# Side-chain changes in a minibinder for high-potential iron-sulfur protein

Our target is the high-potential iron-sulfur protein of Rhodoferax fermentans.

Here is its sequence: AAPLVAETDANAKSLGYVADTTKADKTKYPKHTKDQSCSTCALYQGKTAPQGACPLFAGKEVVAKGWCSAWAKKA

And here is our starting minibinder: HLHILENRYRSFLKALRILRKLMKNPTPEEIKMLRDAEIRGRKIFLRNVRDVRKAGGLSDDEVREIADGMTTDMTGLLIPIIERVKEKN

The two are predicted to dock like this:
């Protein structure tokens, strides 16, 4: 399986990525809510899997319970 | 080596298609935003392909480092579009 995004990766830091949405930096991202996660994001490609692809983190996988500042509600 | 860059560019194009769908009925200005991002993303991709070919003899790790920088640049093109989508929803 593809490696998981590390929270220390440069693009992960840039987007505020955390592997657990409850750990998101709410000071930097005040619009974050814990209901927002990769599993509910329009960009997430993992469907119901606990981890999967996201095109913003090409080459790696994100955790379904994770979050980043680019989170977008599904249509 | 070039397939690494191609895969990253393909991911960028996929993100654009998803974001366009989320806009549903985009205004002419939003259509221009999407088209401008696509044009700029293609220029970034072609420049990085040219740089890799010109350097020659790069290892897979060296190409991946270039691809990481390219992905960062392309993600920067997506941020304004993502913010517009979030404003609409």
């Amino acid at each position: 399986a593809a490696p998981l995004v590390a929270e220390t990766d440069a693009n992960a830091k840039s987007l505020g990525y955390v592997a657990d949405t409850t750990k998101a930096d709410k000071t930097k991202y005040p619009k974050h809510t814990k209901d927002q996660s990769c599993s509910t994001c329009a960009l997430y490609q993992g469907k119901t899997a606990p981890q999967g692809a996201c095109p913003l983190f090409a080459g790696k996988e994100v955790v379904a319970k994770g979050w980043c500042s680019a989170w977008a509600k599904k249509a | 080596h070039l397939h690494i860059l191609e895969n990253r560019y393909r991911s960028f194009l996929k993100a654009l298609r998803i974001l366009r769908k989320l806009m549903k009925n985009p205004t002419p200005e939003e259509i221009k935003m999407l088209r401008d991002a696509e044009i700029r993303g293609r220029k970034i991709f072609l420049r990085n392909v040219r740089d890799v070919r010109k350097a020659g003899g790069l290892s897979d790790d060296e190409v991946r480092e270039i691809a990481d920088g390219m992905t960062t640049d392309m993600t920067g093109l997506l941020i304004p579009i993502i913010e517009r989508v979030k404003e609409k929803n």

All the structures and binding effects we will discuss, however believable, come from computation rather than measurement.

## 1. Ile18Thr

We begin with Ile18Thr, in the binder's first helix, and the modelled interaction stays about the same. Isoleucine rests against the target's Ala42 and Leu43, while the smaller, more polar threonine keeps only Ala42. Binder Leu19 and Ile82 pick up Leu43, which may compensate, though other contacts drop away, including binder Lys14's hydrogen bond to target Gln45. The starting design remains the running best.

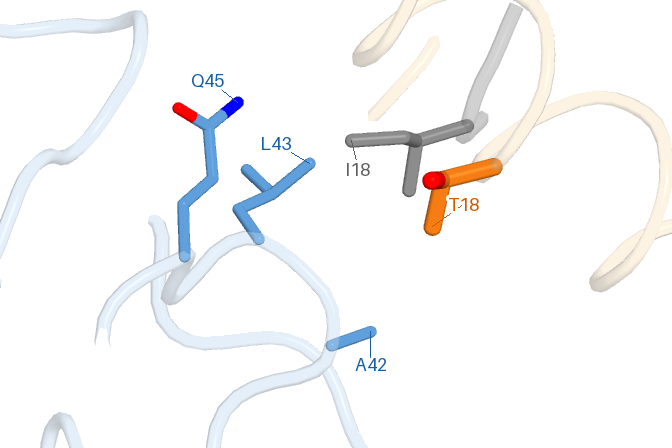
Ile18Thr near target Ala42, Leu43 and Gln45, with the old side chain in gray, the new one in orange and target residues in blue. Dashes in these pictures mark polar contacts in a single prediction; the text follows the consensus of the predictions, so the two can differ.

## 2. Arg8Ile

Arg8Ile, earlier in the same helix, makes little difference to the calculation. Both side chains lie against target Ala58, which suggests that this contact does not need a positive charge. We keep arginine.

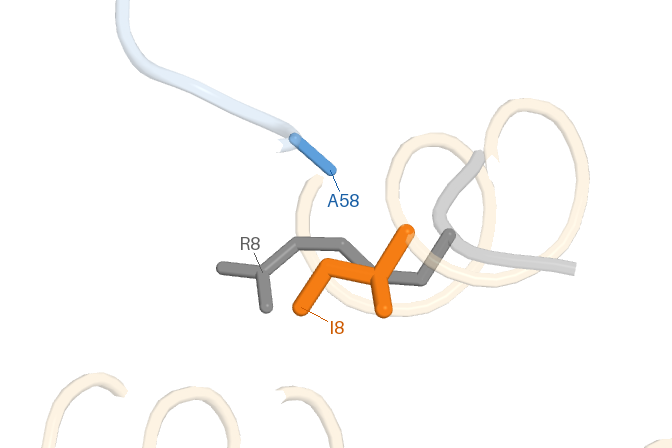
Arg8Ile beside target Ala58.

## 3. Lys24Trp

Next is Lys24Trp, in a binder loop, and it is computed to be roughly neutral. Lysine only grazes target Ala75, and tryptophan finds no lasting partner. A large ring presumably offers little without a surface to cover, and we leave it behind.

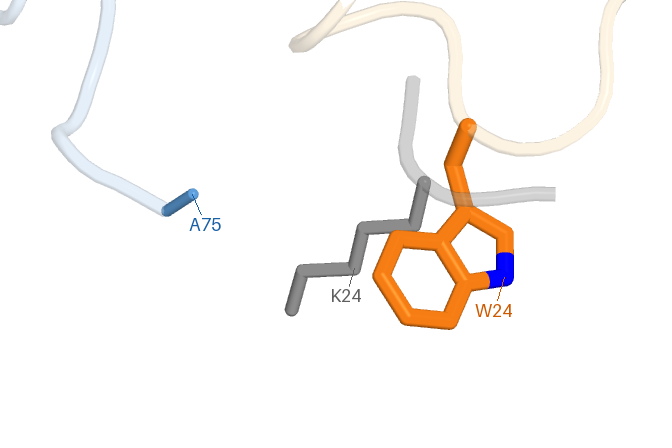
Lys24Trp with target Ala75.

## 4. Lys86Ser

With Lys86Ser, in the third helix, predicted binding is essentially unchanged. Lysine donates a hydrogen bond to the backbone of target Ser69, whereas the short serine makes no steady contact. That bond alone seems to be worth little. The running best is still our starting design.

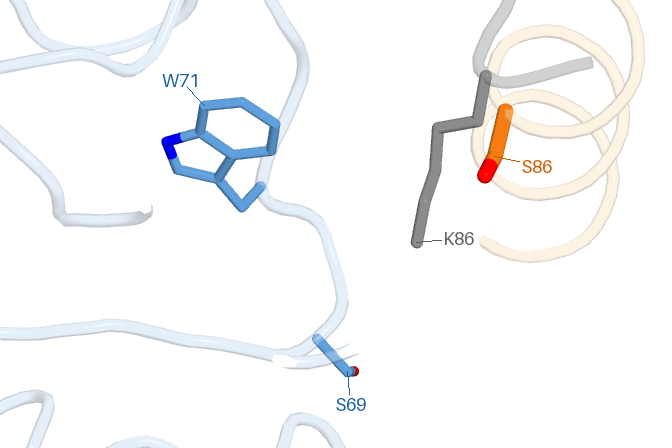
Lys86Ser near target Ser69 and Trp71.

## 5. Thr72Phe

Now take Thr72Phe, also in the third helix: the modelled interaction gets stronger. Threonine hardly reaches target Asn11, but phenylalanine lies across Ala10, Asn11 and Ser14, on a target helix. Notice that even polar residues offer a ring some surface to cover. That broader contact probably outweighs binder Thr75 losing touch with target Leu15. This design becomes the running best.

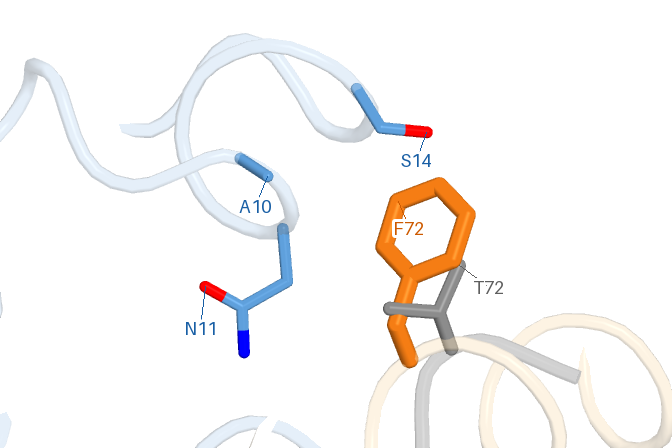
Thr72Phe beside target Ala10, Asn11 and Ser14.

## 6. Arg8His

Arg8His, added to that design, is favored by the calculation. Here arginine touches target Ala58 and Gly59, and histidine touches only Ala58, so the local contacts do not explain the gain.

Elsewhere, binder Thr75 gains a hydrogen bond to target Asn11, and binder Thr75 and Ile79 meet target Leu15. Binder Thr75 and Leu78 also let go of target Leu56. The compact ring may let the binder settle differently, but that is an inference. We carry His8 forward.

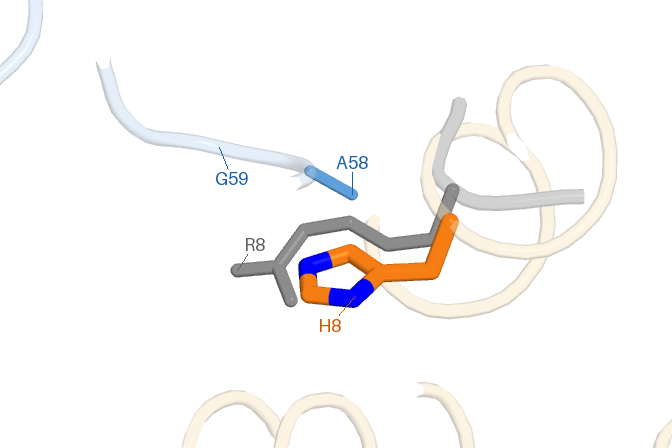
Arg8His next to target Ala58 and Gly59.

## 7. Ile18Phe

With Ile18Phe, the modelled interaction gets much weaker. Isoleucine sits against target Ala42 and Leu43; phenylalanine meets Leu43 and Pro55 instead, and the whole binder shifts. Some new contacts form, but the first helix loses those from His8 to target Ala58 and Ser11 to target Pro55, along with Lys14's hydrogen bond to target Gln45. The ring appears too bulky for this spot, so Ile18 stays.

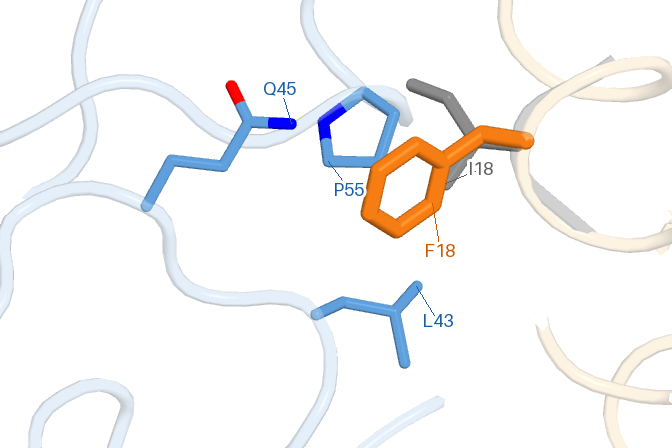
Ile18Phe near target Leu43, Gln45 and Pro55, with the old binder superimposed on the new pose.

## 8. Ile82Tyr

Back in the third helix, Ile82Tyr is computed to be unfavorable. Isoleucine contacts target Ala70. Tyrosine keeps that contact, adds target Leu15 and Ser69, and forms a hydrogen bond to Ser69.

Why might that be worse? Binder Thr75 loses its bond to target Asn11, and binder Ile79 loses target Leu15, so the ring may gain its contacts at its neighbors' expense. We retain Ile82.

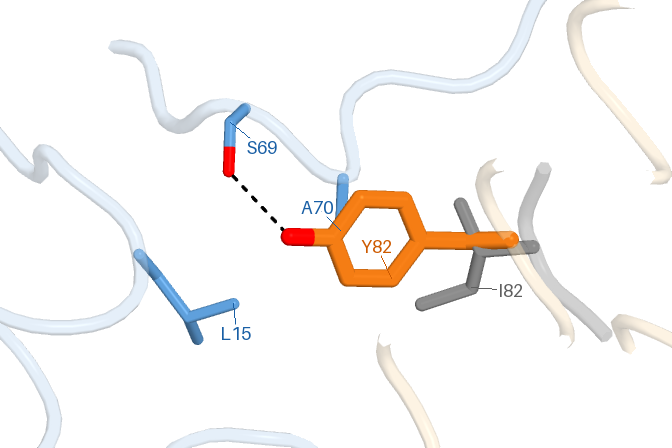
Ile82Tyr among target Leu15, Ser69 and Ala70.

## 9. Asp61Lys

Asp61Lys reverses a charge in the third helix, and the calculation is indifferent. Neither side chain has a stable contact with the target, which probably explains why. The running best stands.

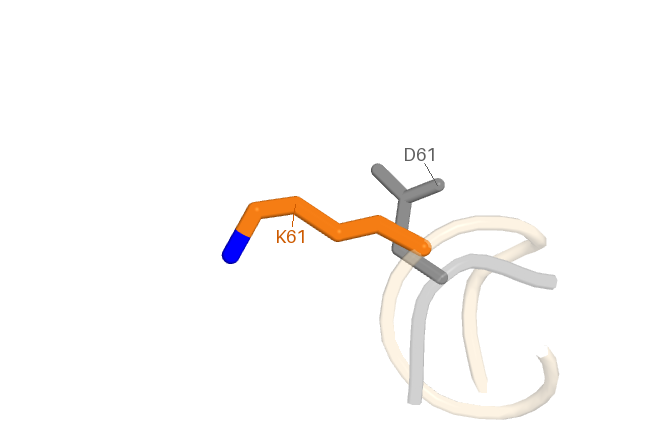
Asp61Lys, with no target residue near enough to be drawn.

## 10. Ile18Val

Ile18Val removes a single carbon and is disfavored by the calculation. Valine still touches target Ala42 and Leu43, but two hydrogen bonds disappear: binder Lys14 to target Gln45, and binder Thr75 to target Asn11.

A looser fit is one possibility. Remember, though, that the similarly sized threonine is tolerated in the starting design, so the cost of shortening this side chain may depend on the surrounding interface. We keep isoleucine.

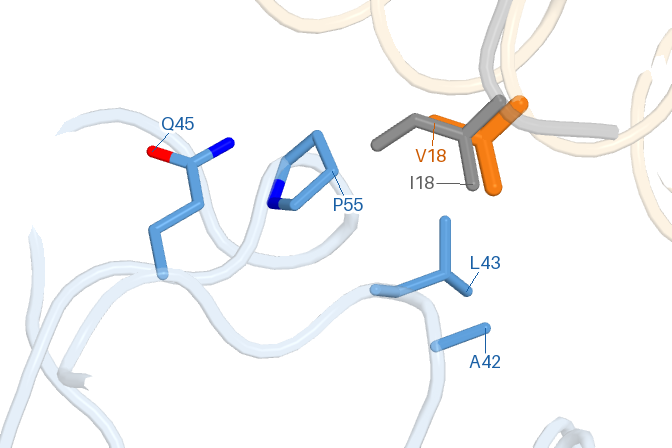
Ile18Val with target Ala42, Leu43, Gln45 and Pro55.

## 11. His8Asn

His8Asn weakens the modelled interaction. Asparagine contacts target Ala58 as histidine does, and the only loss is remote, between binder Phe72 and target Asn11. All four residues we have seen at position 8 reach Ala58, so that contact cannot tell us why histidine is preferred. His8 remains.

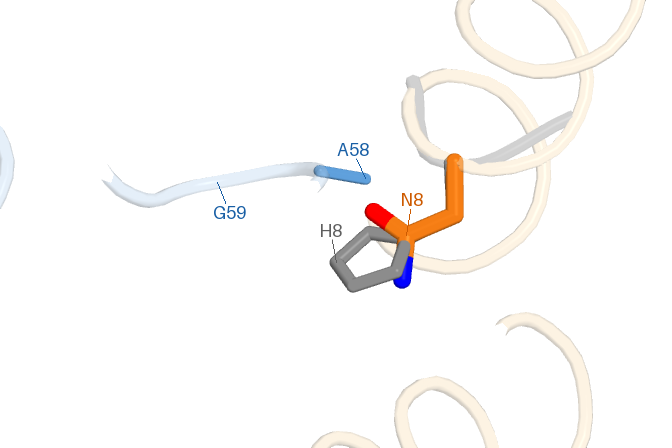
His8Asn beside target Ala58 and Gly59.

## 12. Leu22Met

Toward the end of the first helix, the calculation disfavors Leu22Met. Leucine touches target Ala42 and Ala75; methionine keeps Ala42 and trades Ala75 for Ala72. Meanwhile, binder Ile18 loses target Ala42 and binder Ile79 loses target Leu15. Branched leucine may support this patch better than flexible methionine, and we keep it.

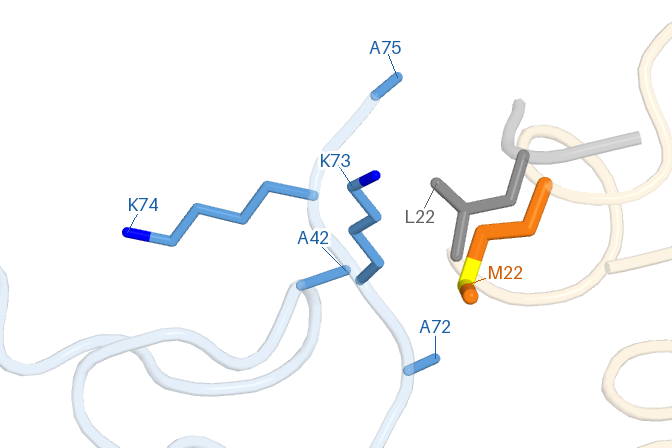
Leu22Met near target Ala42, Ala72, Lys73, Lys74 and Ala75.

## 13. Ser11Gln + Lys86Gln

Here we have two changes, Ser11Gln + Lys86Gln, and together they are computed to be favorable. In the first helix, Gln11 lies against target Pro55 and Ala58, as serine does, but with a longer side chain. In the third, Gln86 keeps lysine's hydrogen bond to the backbone of target Ser69 and adds one to the backbone of Trp71. An amide can both donate and accept, which suits an exposed loop backbone.

Binder Thr75's bond to target Asn11 and binder Ile79's contact with target Leu15 disappear, so we should be wary of blaming earlier setbacks on those losses alone. We cannot divide the credit between the glutamines, and both enter the running best.

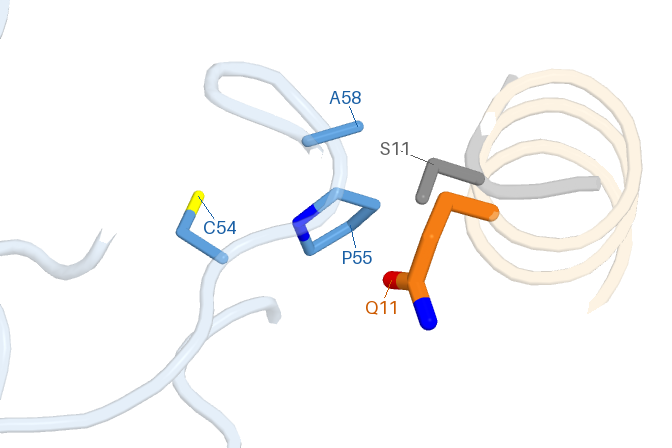
Ser11Gln beside target Cys54, Pro55 and Ala58.

## 14. Asp61Ala + Gly76Gln

Asp61Ala + Gly76Gln, both in the third helix, leave the modelled interaction about where it is. Position 61 again has no steady partner. Gln76, unlike glycine, reaches target Ser14 with a hydrogen bond, and binder Thr75 regains its bond to target Asn11. However, binder Lys14 loses its bond to target Gln45, so the effects may cancel. Neither change is kept.

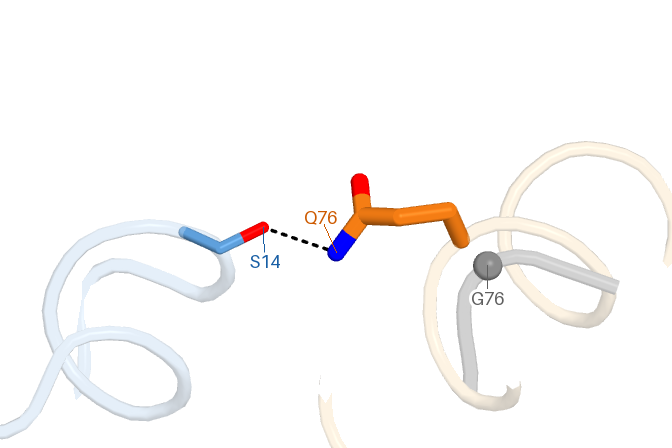
Gly76Gln, from the paired changes, with target Ser14.

## 15. Gly76Gln

Gly76Gln alone is also computed to be about neutral. Glutamine again bonds to target Ser14 where glycine has no contact, and binder Thr75 bonds to target Asn11 while binder Lys14 leaves target Gln45. So Asp61Ala is unlikely to be hiding a benefit in the pair. A new hydrogen bond must also replace bonds to water, and may yield little overall. Gly76 stays.

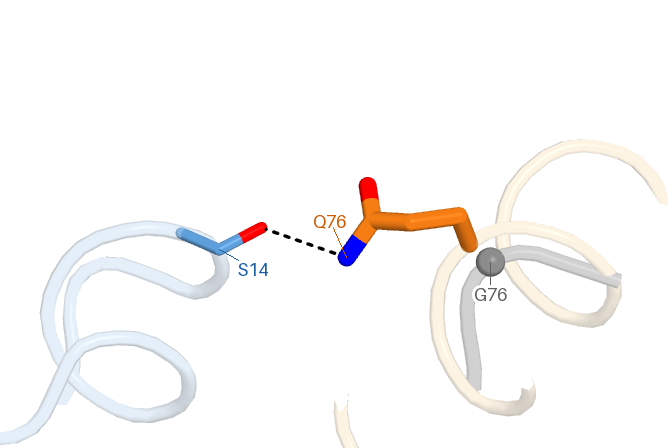
Gly76Gln on its own, with target Ser14.

## What this target wants from a binder

The best overall is design 13, which carries Arg8His + Ser11Gln + Thr72Phe + Lys86Gln. Its modelled interaction is far stronger than that of the starting design, and its interface is predicted with confidence.

Here is its sequence: HLHILENHYRQFLKALRILRKLMKNPTPEEIKMLRDAEIRGRKIFLRNVRDVRKAGGLSDDEVREIADGMTFDMTGLLIPIIERVQEKN

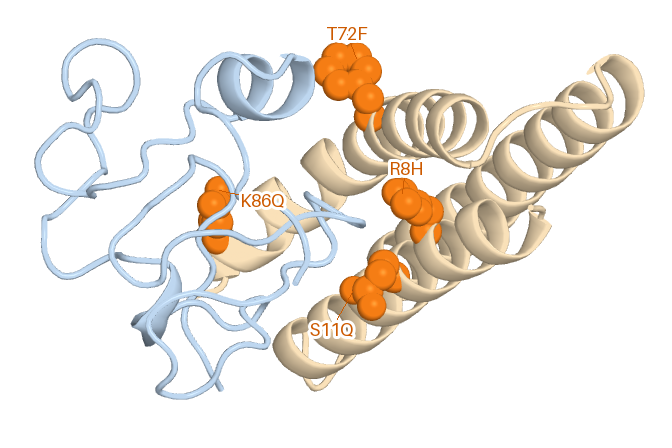
The whole final complex, with the target in pale blue, the binder in pale orange and side chains that differ from the start as orange spheres.

Two binder helices carry the interface. On the first, the predictions favor histidine at position 8, against target Ala58, and branched hydrophobic side chains at 18 and 22: isoleucine on target Ala42 and Leu43, and leucine on target Ala42, Lys74 and Ala75. Binder Ala15 touches target Pro55 and binder Lys14 bonds to target Gln45, though neither is varied here.

On the third helix, the predictions favor phenylalanine at 72, across target Ala10, Asn11 and Ser14, and isoleucine at 82, against target Leu56 and Ala70. Binder Thr75, also untested, rests on target Leu15 and Leu56. Glutamines at 11 and 86 are favored as a pair, one covering target Pro55 and Ala58 and the other bonding to the backbone of target Ser69 and Trp71.

The predictions argue most strongly against phenylalanine at 18, and also against valine there, tyrosine at 82, methionine at 22 and asparagine in place of His8. They show no clear return from the changes at 24, 61 or 76. Overall, they favor side chains that fit their patch of the target, since an added contact alone does not ensure stronger predicted binding.